Interviewer: The target is a DUF2442 domain-containing protein from Cytophagales: MPNINRVEFTATAIYLHLSDGTFRSCLFTQACAAFLYHATPQQRANWTLEKRDSVISWPDLGVALTVDGWEIKQHVLTEAAVG

The starting nanobody, numbered sequentially, is: QVQLVESGGGLVQAGDSLRLSCAASGRISDDYILAWFRQAPGKEREFVAAIVWVDDITYYADSVRGRFTISKDNAKNTVNLRMNSLKSEDTAIYYCAAIRMGFSVSSARPENYKYWGQGTQVTVSS

Modelled complex:
């Protein structure tokens, strides 16, 4: 199962580089990265990796992405998850 | 709809260089990934290189890294593959392909690519 080994931002998109040498990408104007569209560069960069690099979260934005095999799923973070 | 046409293939000797070009129809939108794949006789189509149209972000298969360079030309609406230090193992039909990016789209998986050219033959004699 690939995990996230590097995260890259450009002016237009986010790139999740996976341990198998591939990447997944999404423009900030696309639905898959819309939670980043109005975020500042500092907010975009304020992420953490969890669960052996299979989860990336933005606590300030309340969103996490989970790598589940060949899918990436978006989750809304709740206060219980912070607790 | 994107239509892709490859050119520049041919017969060369090991150690030679060759440049492939892929002409795309119409305007390529910012969410496109353009890639080269190749298929040798009796083998499955394998990833060679990709470029993200909007950002010039490039990716290469390990077997070609350092020898091949993918690039784009916005004015000509083309994607190019410069192949240096060619080996007999590089003999294949080379295909240009395109797909819109998204988190469910892997840059290196041919089954993710929706648009394909007809291919151009590259033959490297030893």
């Amino acid at each position: 199962m690939p995990n996230i080994n590097r995260v890259e931002f450009t002016a237009t998109a986010i790139y999740l580089h996976l341990s198998d040498g591939t990447f997944r990408s999404c423009l900030f104007t696309q639905a898959c990265a819309a939670f980043l569209y109005h975020a500042t560069p500092q907010q975009r960069a304020n992420w953490t990796l969890e669960k052996r690099d299979s989860v990336i979260s933005w606590p300030d934005l309340g969103v996490a992405l989970t790598v589940d095999g060949w899918e990436i799923k978006q989750h809304v973070l709740t206060e219980a998850a912070v607790g | 709809q994107v239509q892709l046409v490859e050119s520049g293939g041919g017969l060369v000797q090991a150690g030679d260089s060759l440049r492939l070009s892929c002409a795309a129809s119409g305007r390529i939108s910012d969410d496109y990934i353009l890639a080269w794949f190749r298929q040798a006789p009796g083998k499955e189509r394998e990833f060679v290189a990709a470029i993200v149209w909007v950002d010039d972000i490039t990716y290469y298969a390990d077997s070609v890294r350092g020898r091949f360079t993918i690039s784009k030309d916005n004015a000509k609406n083309t994607v190019n593959l410069r192949m240096n230090s060619l080996k007999s193992e590089d003999t294949a039909i080379y295909y240009c392909a395109a797909i819109r990016m998204g988190f469910s789209v892997s840059s290196a998986r041919p089954e993710n690519y929706k648009y394909w050219g007809q291919g151009t033959q590259v033959t490297v004699s030893s």

Designer: All structures and binding outcomes here are predictions, with no measurements behind them.

Interviewer: The binder's V54, in CDR2, packs against target T12. With V54->A, would binding get stronger?

Designer: No, it is predicted to weaken sharply, with no reliable pose. Alanine may be too short to reach T12.

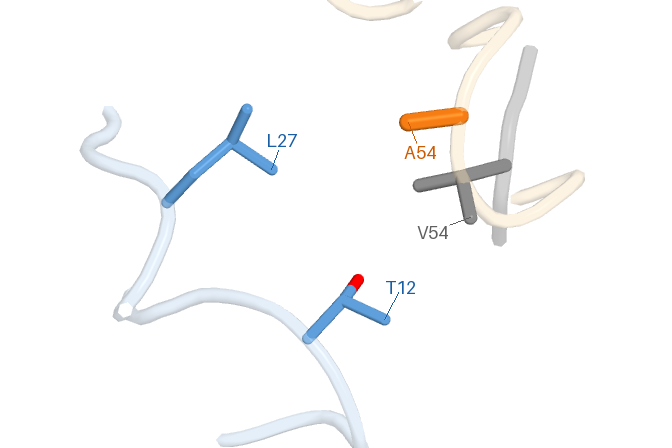
V54->A near target T12 and L27, with the old side chain gray, the new one orange and target residues blue. Dashes in these pictures mark polar contacts in a single prediction; the discussion ignores those that don't recur across predictions.

Interviewer: Next door, D55 hydrogen-bonds to target T10, T12 and Y15. Is binding gained or reduced with D55->E?

Designer: Greatly reduced, in the prediction, and the pose becomes uncertain. The extra carbon probably pushes the carboxylate past those three hydroxyls.

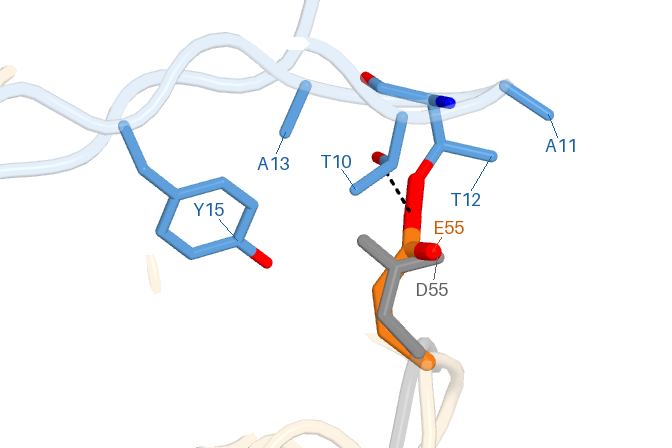
D55->E near target T10, T12 and Y15.

Interviewer: Compare D55->W, at the same spot, with the starting design: which binds more tightly?

Designer: The starting design, by a wide computed margin. No dependable pose emerges, likely because a bulky ring cannot replace aspartate's hydrogen bonds.

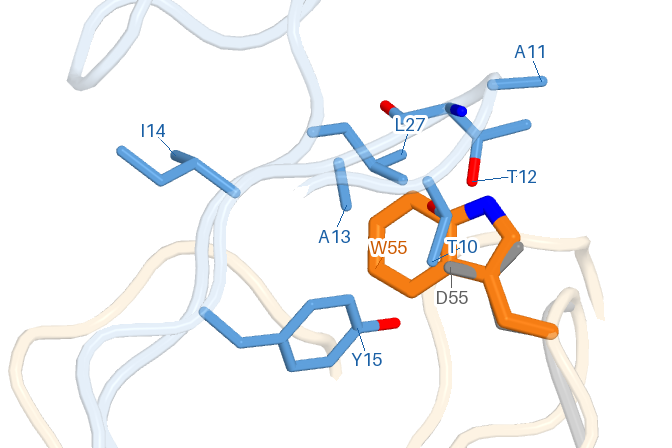
D55->W overlaid on the earlier pose, near target T10, T12 and Y15.

Interviewer: V52, also in CDR2, rests on target Y15 and F23. Would V52->T strengthen binding?

Designer: Yes, predicted binding improves, and this becomes the working design. Threonine keeps both contacts and hydrogen-bonds to Y15, so the benefit plausibly comes from adding a hydroxyl without changing shape.

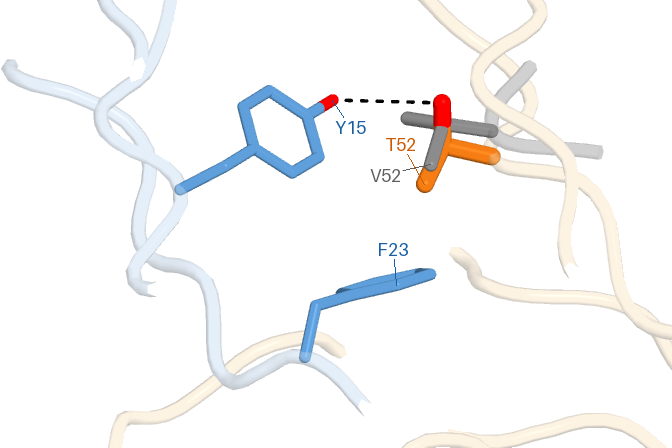
V52->T beside target Y15 and F23.

Interviewer: CDR2's I57 packs on target Y15. Is binding gained or reduced with I57->M?

Designer: Gained, as modelled, so we carry it forward. Methionine keeps Y15 and also reaches target E8, suggesting that a longer, flexible chain fits better.

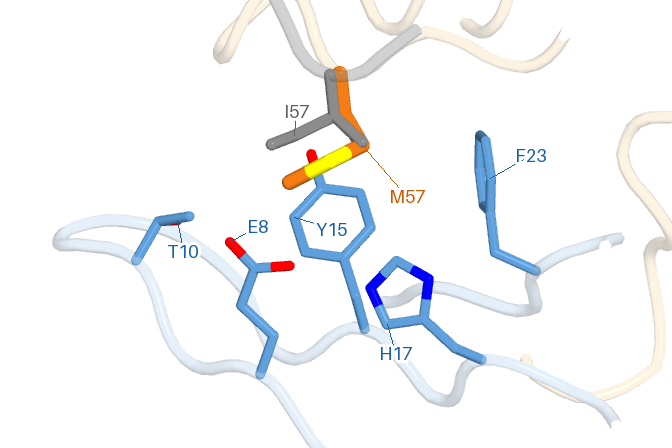
I57->M near target E8, Y15 and F23.

Interviewer: Back to D55 and its three hydroxyl partners. Which binds more tightly, D55->N or the working design?

Designer: The working design is predicted to, by far; the variant has no trustworthy pose. Asparagine is nearly the same size, so this site seems to need aspartate's charge as well as its length.

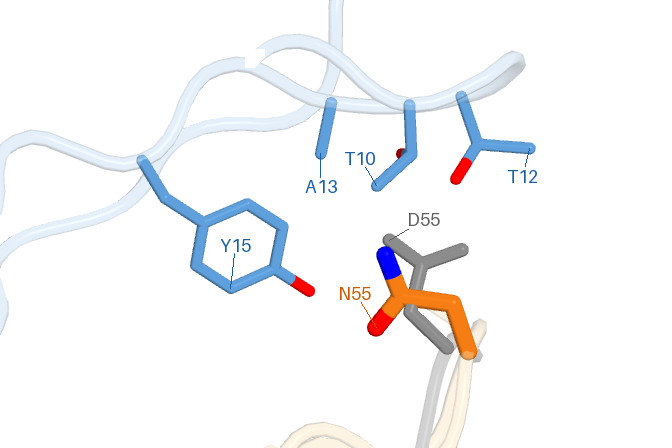
D55->N overlaid on the earlier pose, near target T10, T12 and Y15.

Interviewer: In CDR1, the binder's D30 only grazes target L27. Would D30->Y strengthen binding?

Designer: No, expected binding falls steeply. Tyrosine finds no lasting partner, and CDR3 contacts shift, with binder S104 losing target E71 and I72. The effect may be indirect.

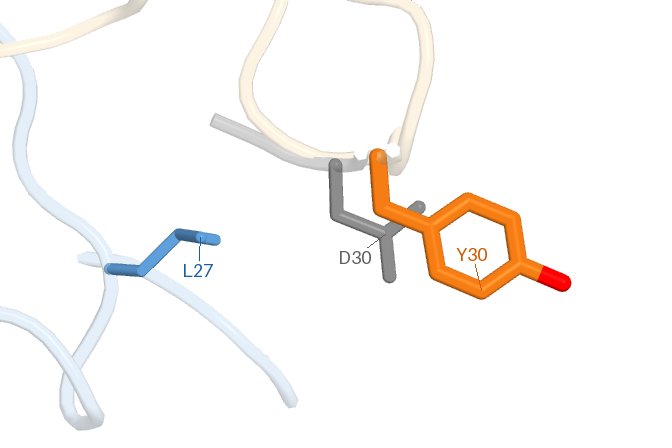
D30->Y near target L27.

Interviewer: T52 hydrogen-bonds to target Y15, while G102 in CDR3 pairs its backbone with target S25. Is binding gained or reduced with T52->L plus G102->P?

Designer: Heavily reduced, by prediction, with no credible pose. Leucine lacks the hydroxyl and proline the backbone NH, so either could be responsible.

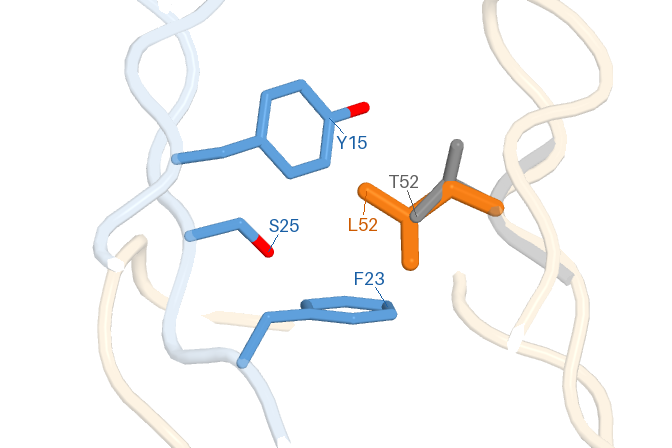
T52->L overlaid on the earlier pose, near target Y15, F23 and S25.

Interviewer: Compare G102->R alone, at that S25 pairing, with the working design. Which binds more tightly?

Designer: The working design, with a large predicted lead. The S25 bond survives, but binder S106 loses target R24, and S107 loses its backbone pairing with target F23. A side chain here may distort the loop.

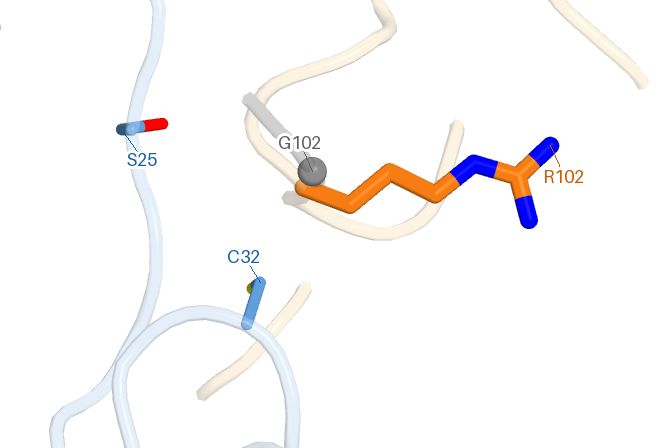
G102->R near target S25 and C32.

Interviewer: In CDR3, F103 nestles among target I14, L16, C26, C32, L65 and I72, and R109 lies against target W70. Would F103->M with R109->M strengthen binding?

Designer: No, modelled binding is far weaker. M103 retains only C32, and M109 leaves W70. Underfilling that hydrophobic pocket is a plausible cause, though the mutations aren't separated.

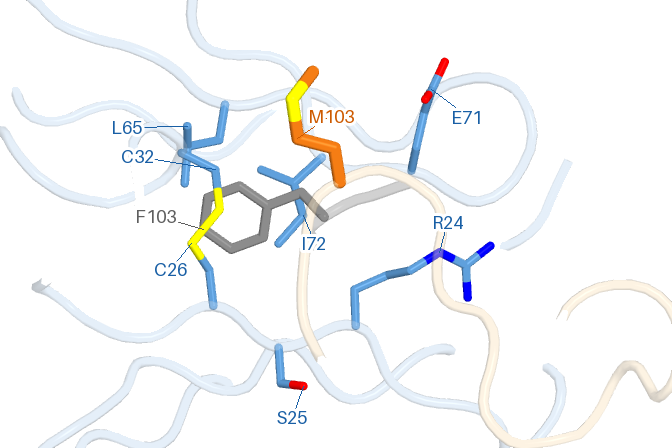
F103->M near target C26, C32, L65 and I72.

Interviewer: Take T52, on target Y15 and F23, and R109, on target W70. Is binding gained or reduced with T52->I plus R109->L?

Designer: Much reduced, the prediction says. Both keep their packing, but the Y15 hydrogen bond goes, as do binder S104's contacts with target E71 and I72. Hydrophobic contact alone seems insufficient at one or both positions.

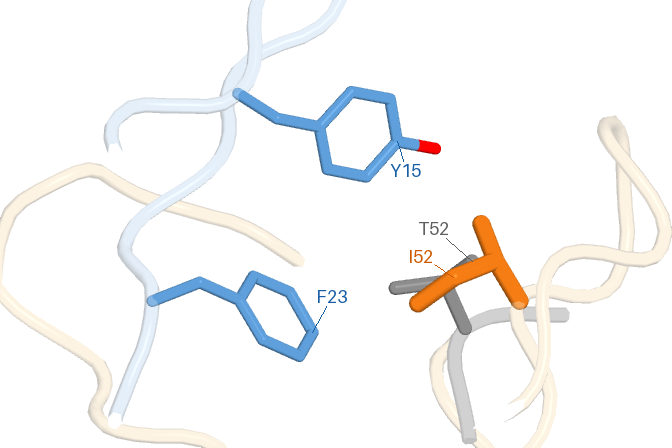
T52->I beside target Y15 and F23.

Interviewer: M57 lies against target E8 and Y15. Which binds more tightly, M57->R or the working design?

Designer: Neither; they look equivalent in the prediction, so methionine stays. Arginine keeps both contacts and forms a salt bridge with E8, perhaps offset by the cost of shedding water.

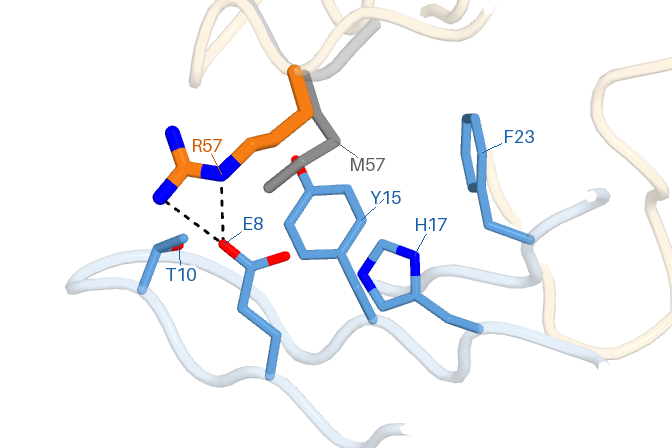
M57->R near target E8 and Y15.

Interviewer: I99 and P110, in CDR3, make no consistent contact with the target. Would I99->A with P110->E strengthen binding?

Designer: Yes, computed binding is stronger, and both join the working design. Neither new residue engages the target, so contacts don't explain it. One or both might help the loop settle.

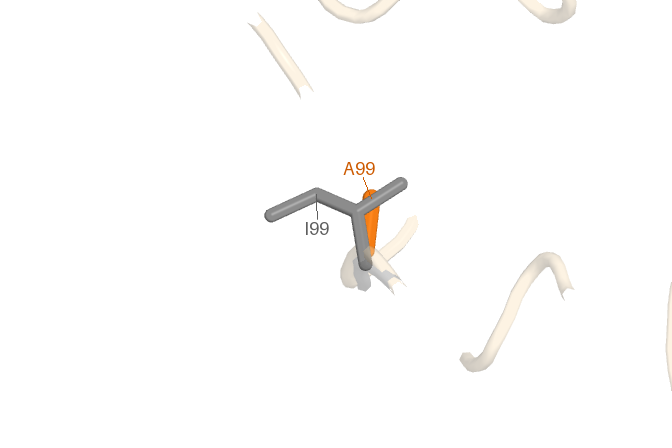
I99->A, with no target residue close enough to draw.

Interviewer: G102 still pairs with target S25. Is binding gained or reduced with G102->T?

Designer: Predicted binding is sharply reduced. As with arginine, the S25 bond persists, which suggests the loop depends on glycine's compactness or backbone freedom.

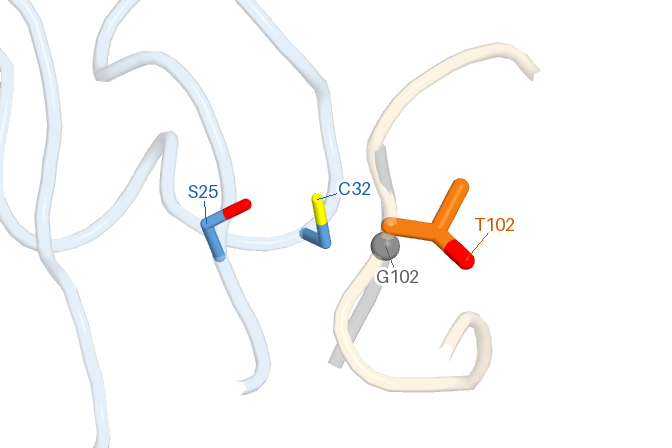
G102->T near target S25 and C32.

Interviewer: CDR3's V105 brushes target F23 and R24, and R109 contacts target W70. Which binds more tightly, V105->L with R109->S, or the working design?

Designer: The working design is expected to, by a long way. Leucine adds no real contact, serine misses W70, and binder S104 and S106 lose their partners. Either mutation could be unsettling CDR3.

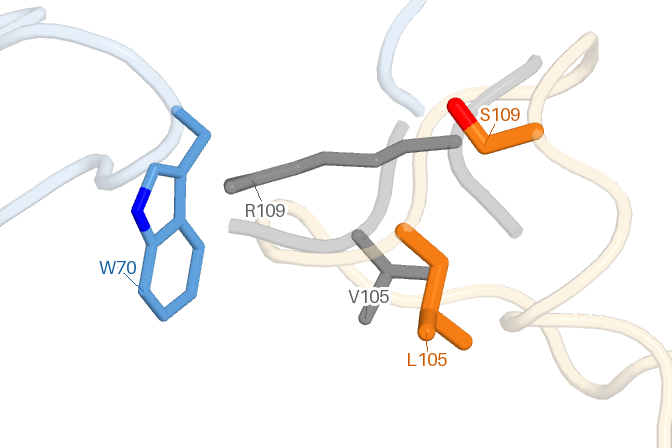
V105->L and R109->S, with target W70.

Interviewer: S104 itself packs on target E71 and hydrogen-bonds to the backbone of I72. Would S104->G strengthen binding?

Designer: No, it is predicted to weaken. Glycine loses both contacts and merely skims target R24 and W70, so the serine hydroxyl probably helps secure the loop.

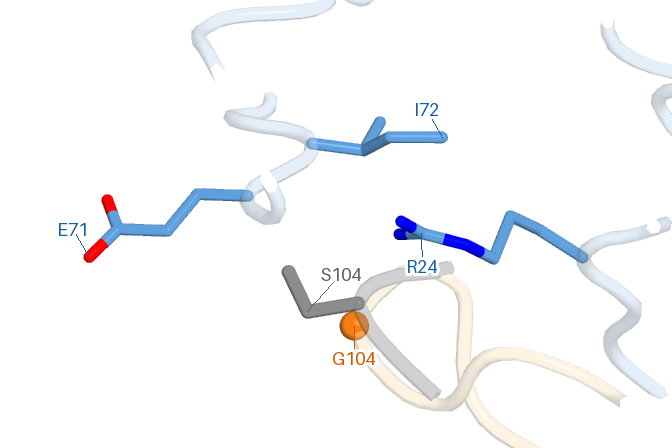
S104->G near target R24, E71 and I72.

Interviewer: At those E71, I72 and W70 contacts on the target, is binding gained or reduced with S104->I plus R109->S?

Designer: Greatly reduced, as modelled. S109 does touch W70 here, but isoleucine loses E71 and I72. That fits a need for the hydroxyl, though R109->S may contribute.

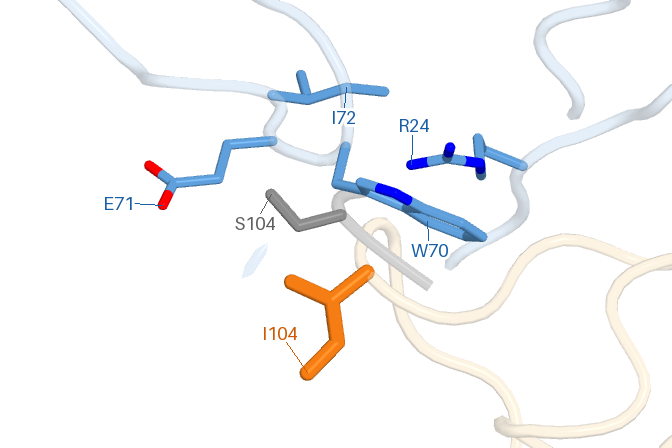
S104->I near target R24, W70, E71 and I72.

Interviewer: F103 fills the target's hydrophobic pocket, and CDR3's S107 packs on and hydrogen-bonds to target F23. Which binds more tightly, F103->W with S107->G, or the working design?

Designer: The working design, according to the prediction. Tryptophan keeps the pocket contacts and adds a hydrogen bond to target C32's backbone. Glycine keeps only the backbone pairing with F23, and binder T52 and M57 lose F23. The cost could come from a crowded pocket, the missing serine, or both.

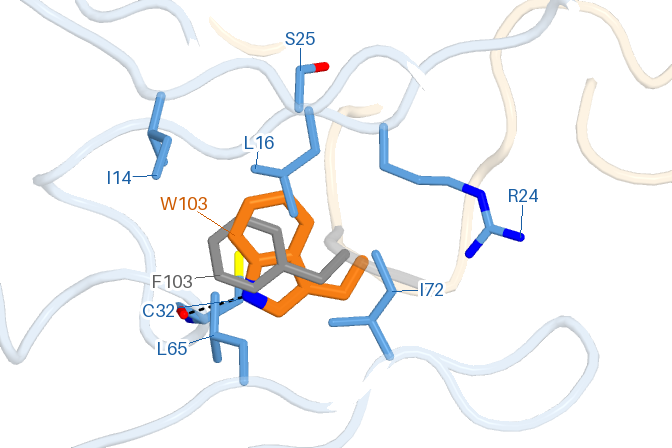
F103->W among target I14, L16, C32, L65 and I72.

Interviewer: Which design comes out best overall?

Designer: The one carrying V52->T, I57->M, I99->A and P110->E. It has a confident modelled interface and is predicted to bind far better than the start: QVQLVESGGGLVQAGDSLRLSCAASGRISDDYILAWFRQAPGKEREFVAAITWVDDMTYYADSVRGRFTISKDNAKNTVNLRMNSLKSEDTAIYYCAAARMGFSVSSAREENYKYWGQGTQVTVSS

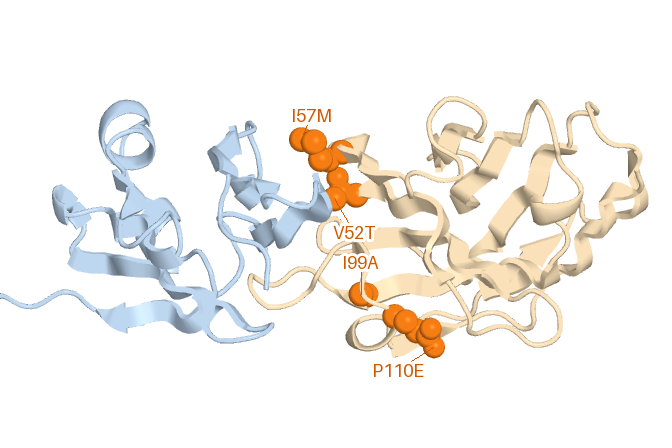
The final complex, with the target pale blue, the binder pale orange and the changed side chains as orange spheres.

Interviewer: What does this target want from a binder?

Designer: In CDR2, the predictions favor aspartate at 55 for the hydroxyls of target T10, T12 and Y15, with valine at 54 against T12. They prefer threonine at 52 to bond with Y15, and a long side chain at 57, methionine or arginine, reaching E8.

In CDR3, they favor glycine at 102 pairing with target S25, and serine at 104 bonding to I72's backbone. Phenylalanine at 103 in the hydrophobic pocket, serine at 107 on target F23 and arginine at 109 on W70 look worth keeping, and A99 with E110 looks helpful, though all of these are changed only in pairs.

The predictions argue against replacing the binder's D55, shrinking V54, giving 102 a side chain, removing the hydroxyl at 104 or putting tyrosine at 30. An extra contact does not guarantee a predicted gain, and residues that hardly touch the target can still matter.